# Side-chain substitutions in a minibinder against a DUF3601 protein

The target was a DUF3601 domain-containing protein from Sphingobium yanoikuyae, possibly one domain of it: MAANRRYMVVSEFVDFDGHVHREGEAWTFLGASYLPYDDGQSLFVSPDGKSEWHIRLQWRPDAQGHILDHFERYVQLEEVG

The starting binder had 88 residues: GPPEVIPLADFPVEEFVPKSVTAEPDGEDDLVIIEDKAGRVAIFKAMPRHAANVVNVLNNFDKYSPDTKRKVRRFLAILFQLLADDAQ

Backbone model:
Amino acid sequence: MAANRRYMVVSEFVDFDGHVHREGEAWTFLGASYLPYDDGQSLFVSPDGKSEWHIRLQWRPDAQGHILDHFERYVQLEEVG
Amino acid sequence: GPPEVIPLADFPVEEFVPKSVTAEPDGEDDLVIIEDKAGRVAIFKAMPRHAANVVNVLNNFDKYSPDTKRKVRRFLAILFQLLADDAQ
Repeated sequence: MAANRRYMVVSEFVDFDGHVHREGEAWTFLGASYLPYDDGQSLFVSPDGKSEWHIRLQWRPDAQGHILDHFERYVQLEEVG
Repeated sequence: GPPEVIPLADFPVEEFVPKSVTAEPDGEDDLVIIEDKAGRVAIFKAMPRHAANVVNVLNNFDKYSPDTKRKVRRFLAILFQLLADDAQ
């Protein structure tokens, strides 16, 4: 795993827990899991290399299904200048 | 022909049907090795808890409904995007 690859939110979205992820939010990807029972996908990320955030996304039209179906529109590799 | 390792960014997840999915210890991480039935291989490192989840999910693939299979393939697409060295 490339533990220090950074990603940036390029379009705002709201996760399952109601947290808003605004354009410009950046973090390092740590891993992901899929939970078939809950129709849920979790992203585990670190904004600072010391803490871990859990971004939950659920496969439903009225929740985060659109985000999961079009993920590349919301999160992209952070450009290095 | 023999199995072929495919870069994660190029792996054809939309056609994915598992043949073999394993995880092996590799330092503090696990090395996850996914072979599909077409002989394509994806290899990546993951923390043990995430590797265990991927192995379990994919080894139960044949038991999932068509809709769940689609979601699993989409899960792999997102995972490989976020792990790919050249994802730009």

The site centered on a target strand running from Phe29 to Tyr34, with Leu68 and Phe71 nearby and acidic residues, including Asp39, Glu52, Asp69 and Glu72, around it. Two binder helices covered this surface. The first contributed His50, Asn53 and Val57, and the second made contacts from Arg70 to Leu83.

All structures were predicted, and all binding outcomes were computed from them rather than measured. Each mutant was made from and compared with the current lead, initially the starting binder.

## Lys71 to Glu and Leu79 to His

In the binder's second helix, Lys71 lay against target Tyr34 and Trp59 and formed a salt bridge with Asp39, while Leu79 touched target Phe29. The double mutant ranked far worse and could not be placed reliably on the target. Glutamate may have repelled Asp39, although histidine could also have contributed.

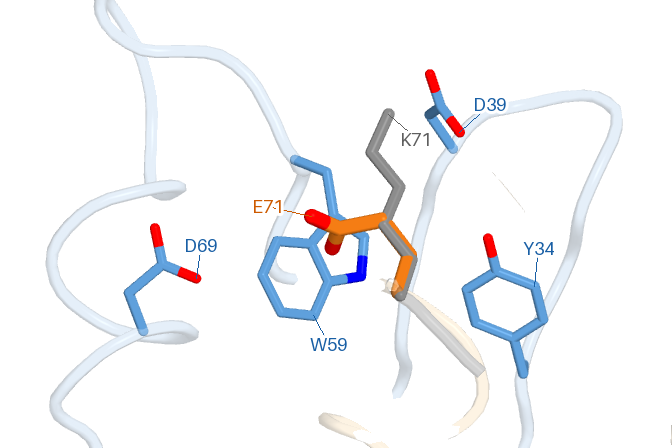
Lys71 to Glu, overlaid on the earlier pose near target Tyr34, Asp39 and Trp59, with the old side chain gray, the new one orange and target residues blue. Throughout, dashed lines are the polar contacts of just the one model drawn; the discussion ignores those that don't recur across predictions.

## Phe75 to His

Phe75, midway along that helix, covered target Ala32, Ser33, Tyr34 and Gln41. Histidine was expected to reduce affinity. It kept those neighbors and added a hydrogen bond to Gln41, but its smaller, more polar ring probably buried this patch less effectively.

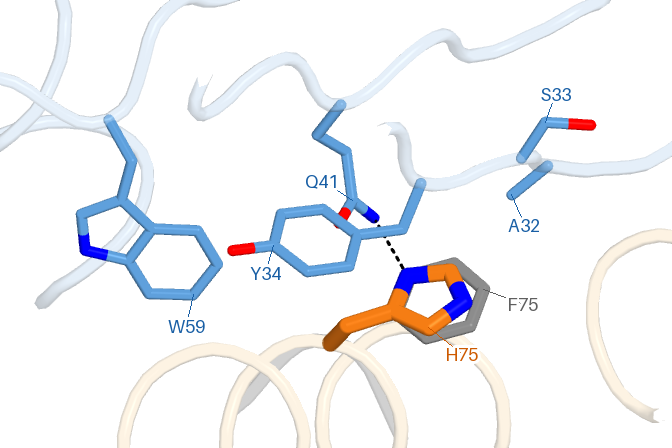
Phe75 to His beside target Ala32, Ser33, Tyr34 and Gln41.

## Arg74 to Lys

The adjacent Arg74 rested on target Trp59, hydrogen-bonded to the Leu68 backbone and paired with Glu72. Lysine was predicted to be neutral. Only the Trp59 contact survived, suggesting that the two polar links contributed little.

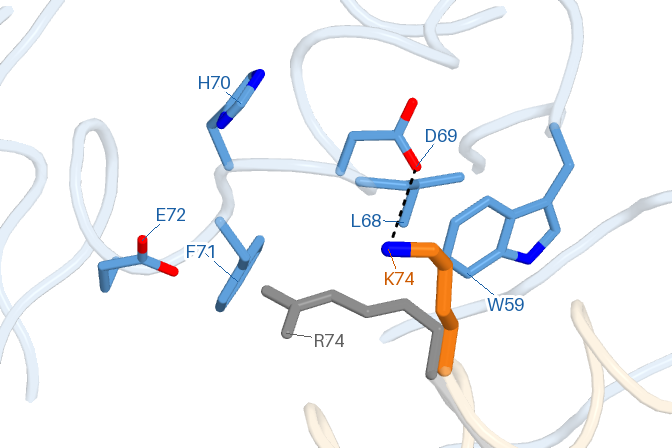
Arg74 to Lys near target Trp59, Leu68 and Glu72.

## Ile78 to Val

One turn further on, Ile78 met target Leu68 and Phe71. The valine mutant ranked worse. One carbon shorter, it touched Gln41 and Phe71 but missed Leu68, and nearby salt bridges rearranged. Poorer filling of this space was a plausible cause.

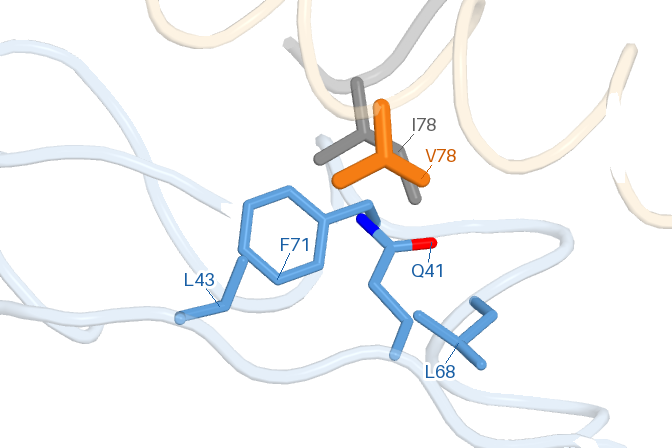
Ile78 to Val among target Gln41, Leu68 and Phe71.

## Ala84 to Gly

Ala84, in the loop after the second helix, only grazed target Arg5 and Tyr7. Glycine was expected to enhance affinity, and this mutant became the current lead. It merely brushed Arg5, so contacts did not explain the gain. Its flexible backbone may have eased the turn out of the helix.

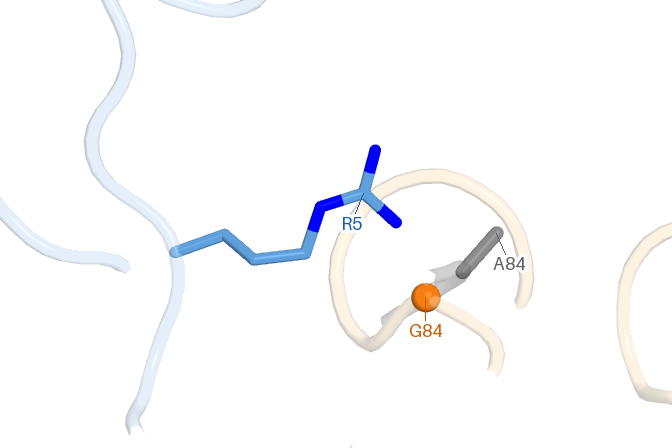
Ala84 to Gly near target Arg5.

## Asp29 to Met and Asp86 to Thr

The binder's Asp29, on a strand, and Asp86, in its tail, made glancing contacts with target Met1 and Ala2, respectively. The pair ranked about level with the current lead and was not kept. Met29 found no lasting partner and Thr86 skimmed target Ala3, consistent with both being peripheral.

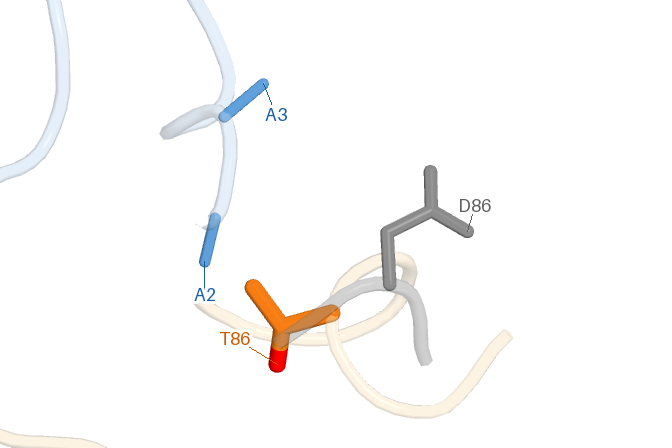
Asp86 to Thr near target Ala2 and Ala3.

## Ile78 to Phe and Leu83 to Pro

Ile78 contacted target Leu68 and Phe71, and Leu83, at the helix end, lay on target Phe29. Together the substitutions were predicted to be strongly deleterious. The binder shifted, with Phe78 reaching target Met1, Ala32, Leu43 and Phe71, and both positions 79 and 83 leaving Phe29. The bulky ring, proline's constrained backbone or both could have displaced the helix.

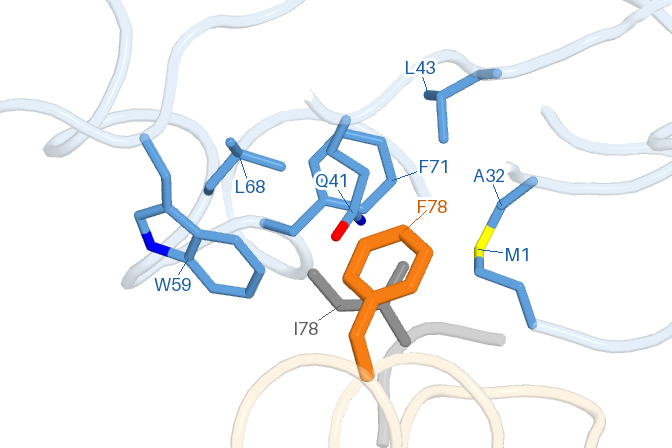
Ile78 to Phe among target Met1, Ala32, Leu43, Leu68 and Phe71.

## Phe75 to Leu

Phe75 spanned target Ala32 to Tyr34 and touched Gln41. With leucine, predicted affinity fell sharply. The side chain kept Tyr34 and Gln41 and reached Trp59, but lost Ala32 and Ser33. Since histidine had cost less, a flat ring seemed to matter beyond hydrophobicity alone.

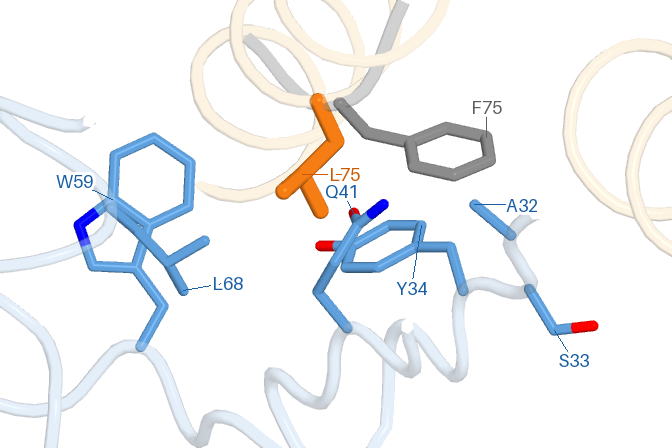
Phe75 to Leu beside target Ala32, Ser33, Tyr34, Gln41 and Trp59.

## Tyr64 to His and Lys71 to Val

Tyr64, in the loop between the helices, leaned on target Pro36, while Lys71 engaged target Asp39 and Trp59. This mutant ranked far worse, with no dependable binding arrangement. Valine could neither pair with Asp39 nor match lysine's reach, a likely cost that could not be separated from the effect of His64.

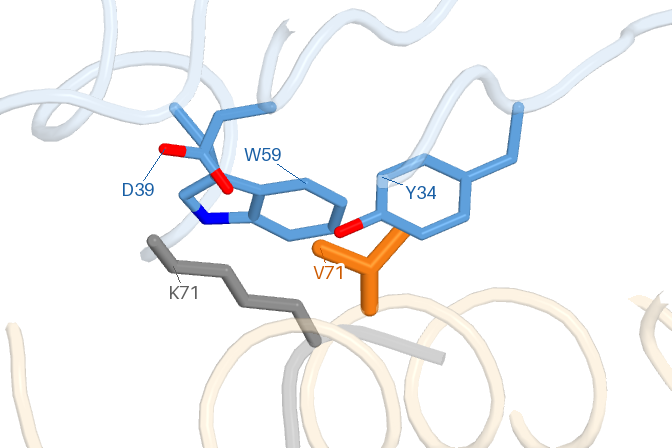
Lys71 to Val, overlaid on the earlier pose near target Tyr34, Asp39 and Trp59.

## Asn53 to Gln and Phe75 to Tyr

Asn53, in the first helix, touched target Ser33 and hydrogen-bonded to the Tyr34 backbone, on the strand that Phe75 covered. The combination was expected to reduce affinity. Gln53 lost that bond, while Tyr75 gained one to the target's Ala32 backbone and also reached Trp59. Glutamine may have been too long, or the hydroxyl costly to bury.

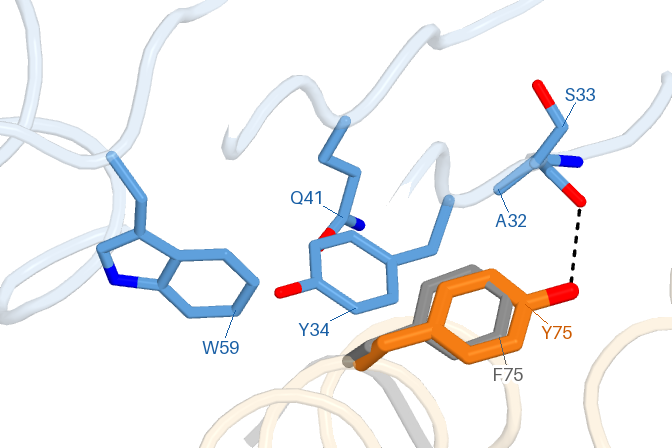
Phe75 to Tyr beside target Ala32, Ser33, Tyr34 and Trp59.

## Ile78 to Gln

Ile78 made nonpolar contacts with target Leu68 and Phe71. Glutamine was predicted to be neutral and was not adopted. It traded those contacts for a hydrogen bond to target Gln41. That bond may have offset the lost packing, an option valine lacked.

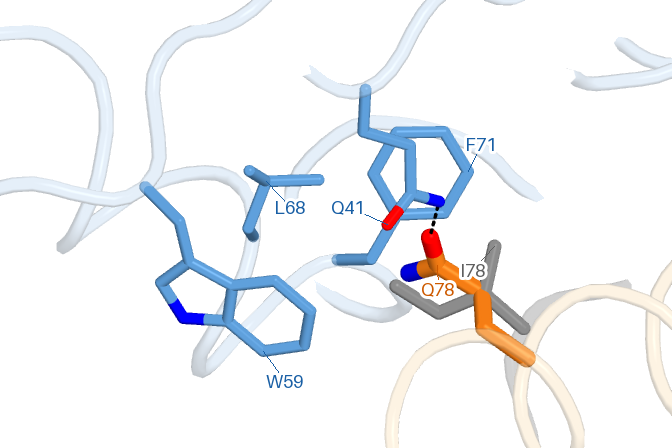
Ile78 to Gln among target Gln41, Leu68 and Phe71.

## Tyr64 to Phe

The Tyr64 ring sat against target Pro36. Removing its hydroxyl left the ranking essentially unchanged, and the current lead stayed. Phenylalanine preserved the contact, so the ring apparently sufficed.

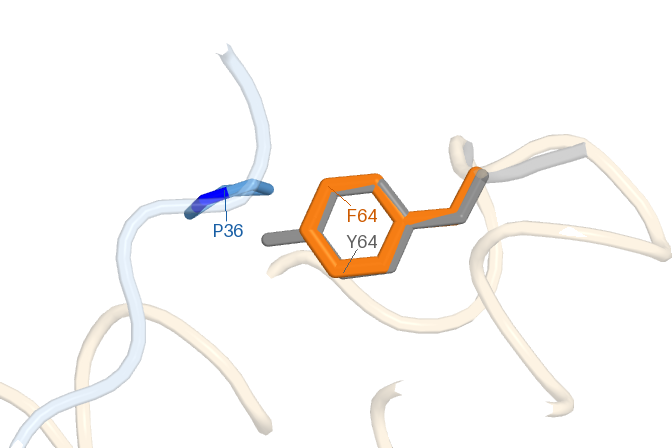
Tyr64 to Phe beside target Pro36.

## His50 to Phe and Thr68 to Lys

His50, in the first helix, lay over target Gly31 and Phe44, while Thr68, in the second, scarcely reached target Tyr34 and Pro36. The pair was predicted to be beneficial and joined Gly84 in the current lead.

Phe50 kept both contacts and added target Leu30. Lys68 hydrogen-bonded to the target's Pro36 backbone and formed a salt bridge with Asp39. Better nonpolar coverage and an added charge pair were both plausible explanations, but neither substitution was tested alone.

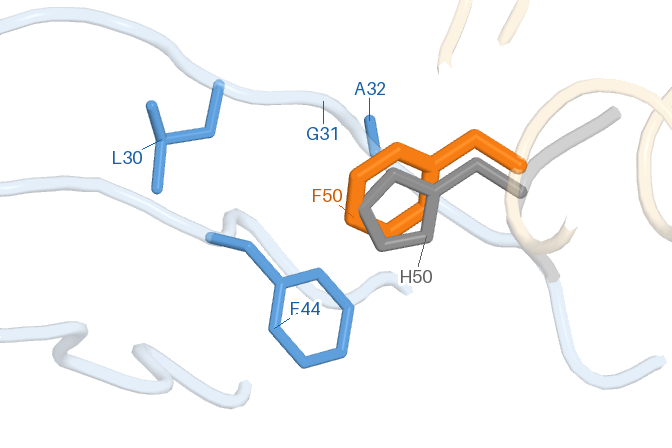
His50 to Phe beside target Leu30, Gly31 and Phe44.

## Val57 to Ile and Leu82 to Asp

Val57, in the first helix, touched target Tyr34 and Pro36. Leu82, late in the second, nestled among target Tyr7, Phe29 and Phe71, with a backbone hydrogen bond to Tyr7. The mutant ranked far worse, and its placement was uncertain. Burying a charge among aromatic rings was probably costly, though Ile57 might also have crowded its neighbors.

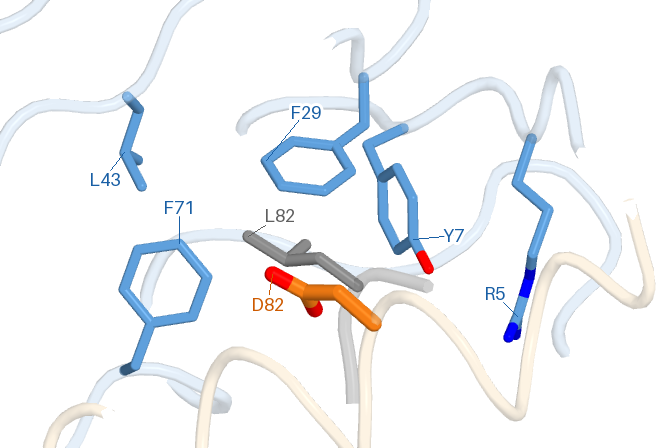
Leu82 to Asp, overlaid on the earlier pose near target Tyr7, Phe29 and Phe71.

## Leu83 to Pro

Leu83 helped cover target Phe29. On its own, proline was expected to reduce affinity. It left Phe29 and only brushed target Arg5 and Tyr7. Lost packing or a distorted helix end could explain this. The drop was smaller than when Phe78 accompanied it, hinting that the ring had added harm, although the lead had since changed.

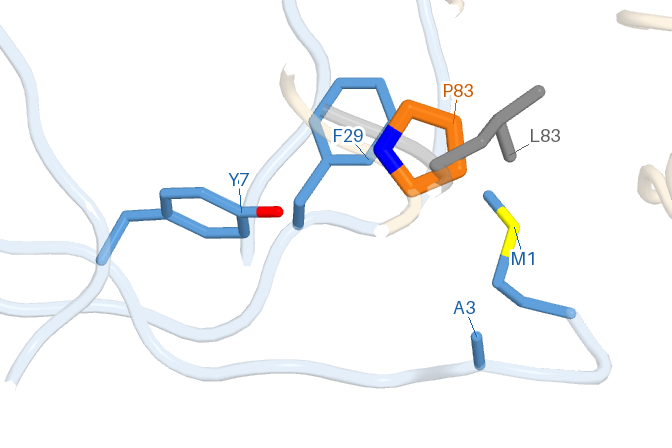
Leu83 to Pro near target Tyr7 and Phe29.

## Arg49 to Met and Arg70 to Gln

Arg49, in the first helix, paired with target Glu52, and Arg70, in the second, with target Asp69. Replacing both was predicted to be deleterious. Neither new residue held a steady contact, and binder Arg74 also lost its bridge to target Glu72. Positive charge along this acidic rim probably helped, though each arginine's share remained unknown.

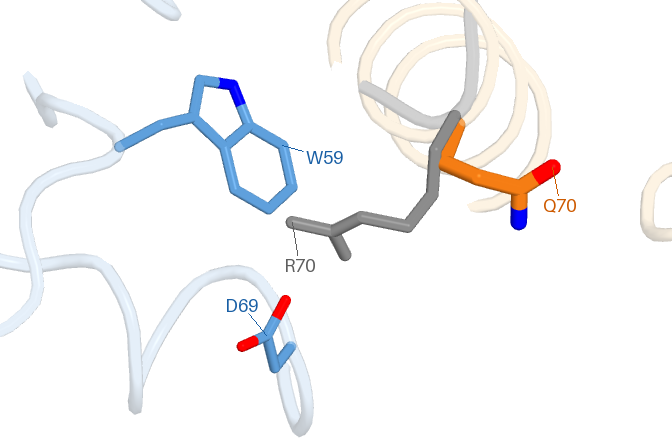
Arg70 to Gln near target Trp59 and Asp69.

## Leu79 to His

Leu79 also rested on target Phe29. The single mutant ranked worse. Histidine kept Phe29 and added Ala32, but its polar ring probably suited this nonpolar surface less well. The much larger loss in the earlier double mutant suggested that binder Glu71 had carried a cost of its own.

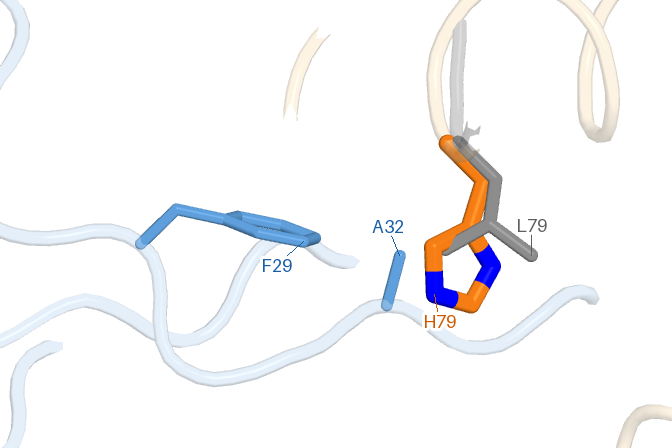
Leu79 to His beside target Phe29 and Ala32.

## Lys45 to Arg and Leu82 to Gln

Lys45, on a binder strand, touched target Ala2, while Leu82 contacted target Tyr7, Phe29 and Phe71. Together the substitutions were predicted to be neutral, and they were not kept. Arg45 only grazed Ala2. Gln82 lost Phe71 but retained Tyr7, Phe29 and the backbone hydrogen bond. This position seemed to tolerate an uncharged polar group, although the partner substitutions clouded any comparison with aspartate.

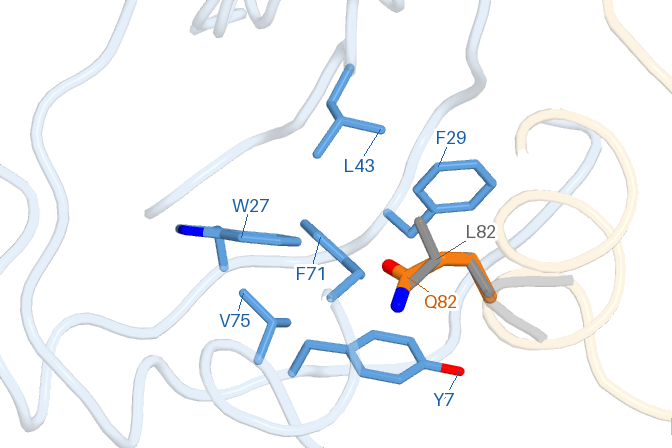
Leu82 to Gln among target Tyr7, Phe29 and Phe71.

## The final design

The best design carried His50 to Phe, Thr68 to Lys and Ala84 to Gly. It ranked far better than the start, with a confidently predicted interface.

Its sequence was: GPPEVIPLADFPVEEFVPKSVTAEPDGEDDLVIIEDKAGRVAIFKAMPRFAANVVNVLNNFDKYSPDKKRKVRRFLAILFQLLGDDAQ

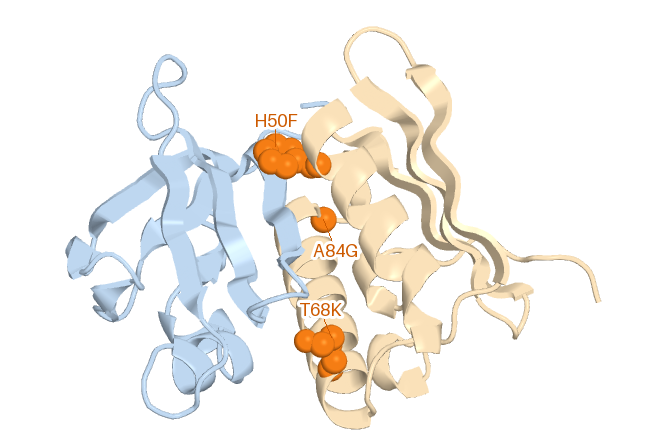
The final complex, with the target pale blue, the binder pale orange and the side chains that differ from the start as orange spheres.

## What the predictions favored

The predictions favored nonpolar coverage of the target's central strand. Binder position 75 did best with phenylalanine over target Ala32 to Tyr34, and positions 79 and 83 with leucines on target Phe29. Phe50 extended the coverage to target Leu30, though its benefit was seen only together with Lys68. Position 78 accepted isoleucine for packing or glutamine for hydrogen bonding, position 64 either tyrosine or phenylalanine, and position 82 leucine or apparently glutamine.

Around this core, the models favored basic binder residues facing target acids: Lys68 and Lys71 at Asp39, Arg49 at Glu52 and Arg70 at Asp69, all on evidence from paired substitutions. Position 74 took arginine or lysine, and glycine was preferred to alanine at 84.

The substitutions to avoid were histidine or leucine at binder position 75, valine at 78, histidine at 79 and proline at 83. Double mutants also cast suspicion on losing Lys71, lengthening Asn53, and placing tyrosine at 75, phenylalanine at 78 or aspartate at 82.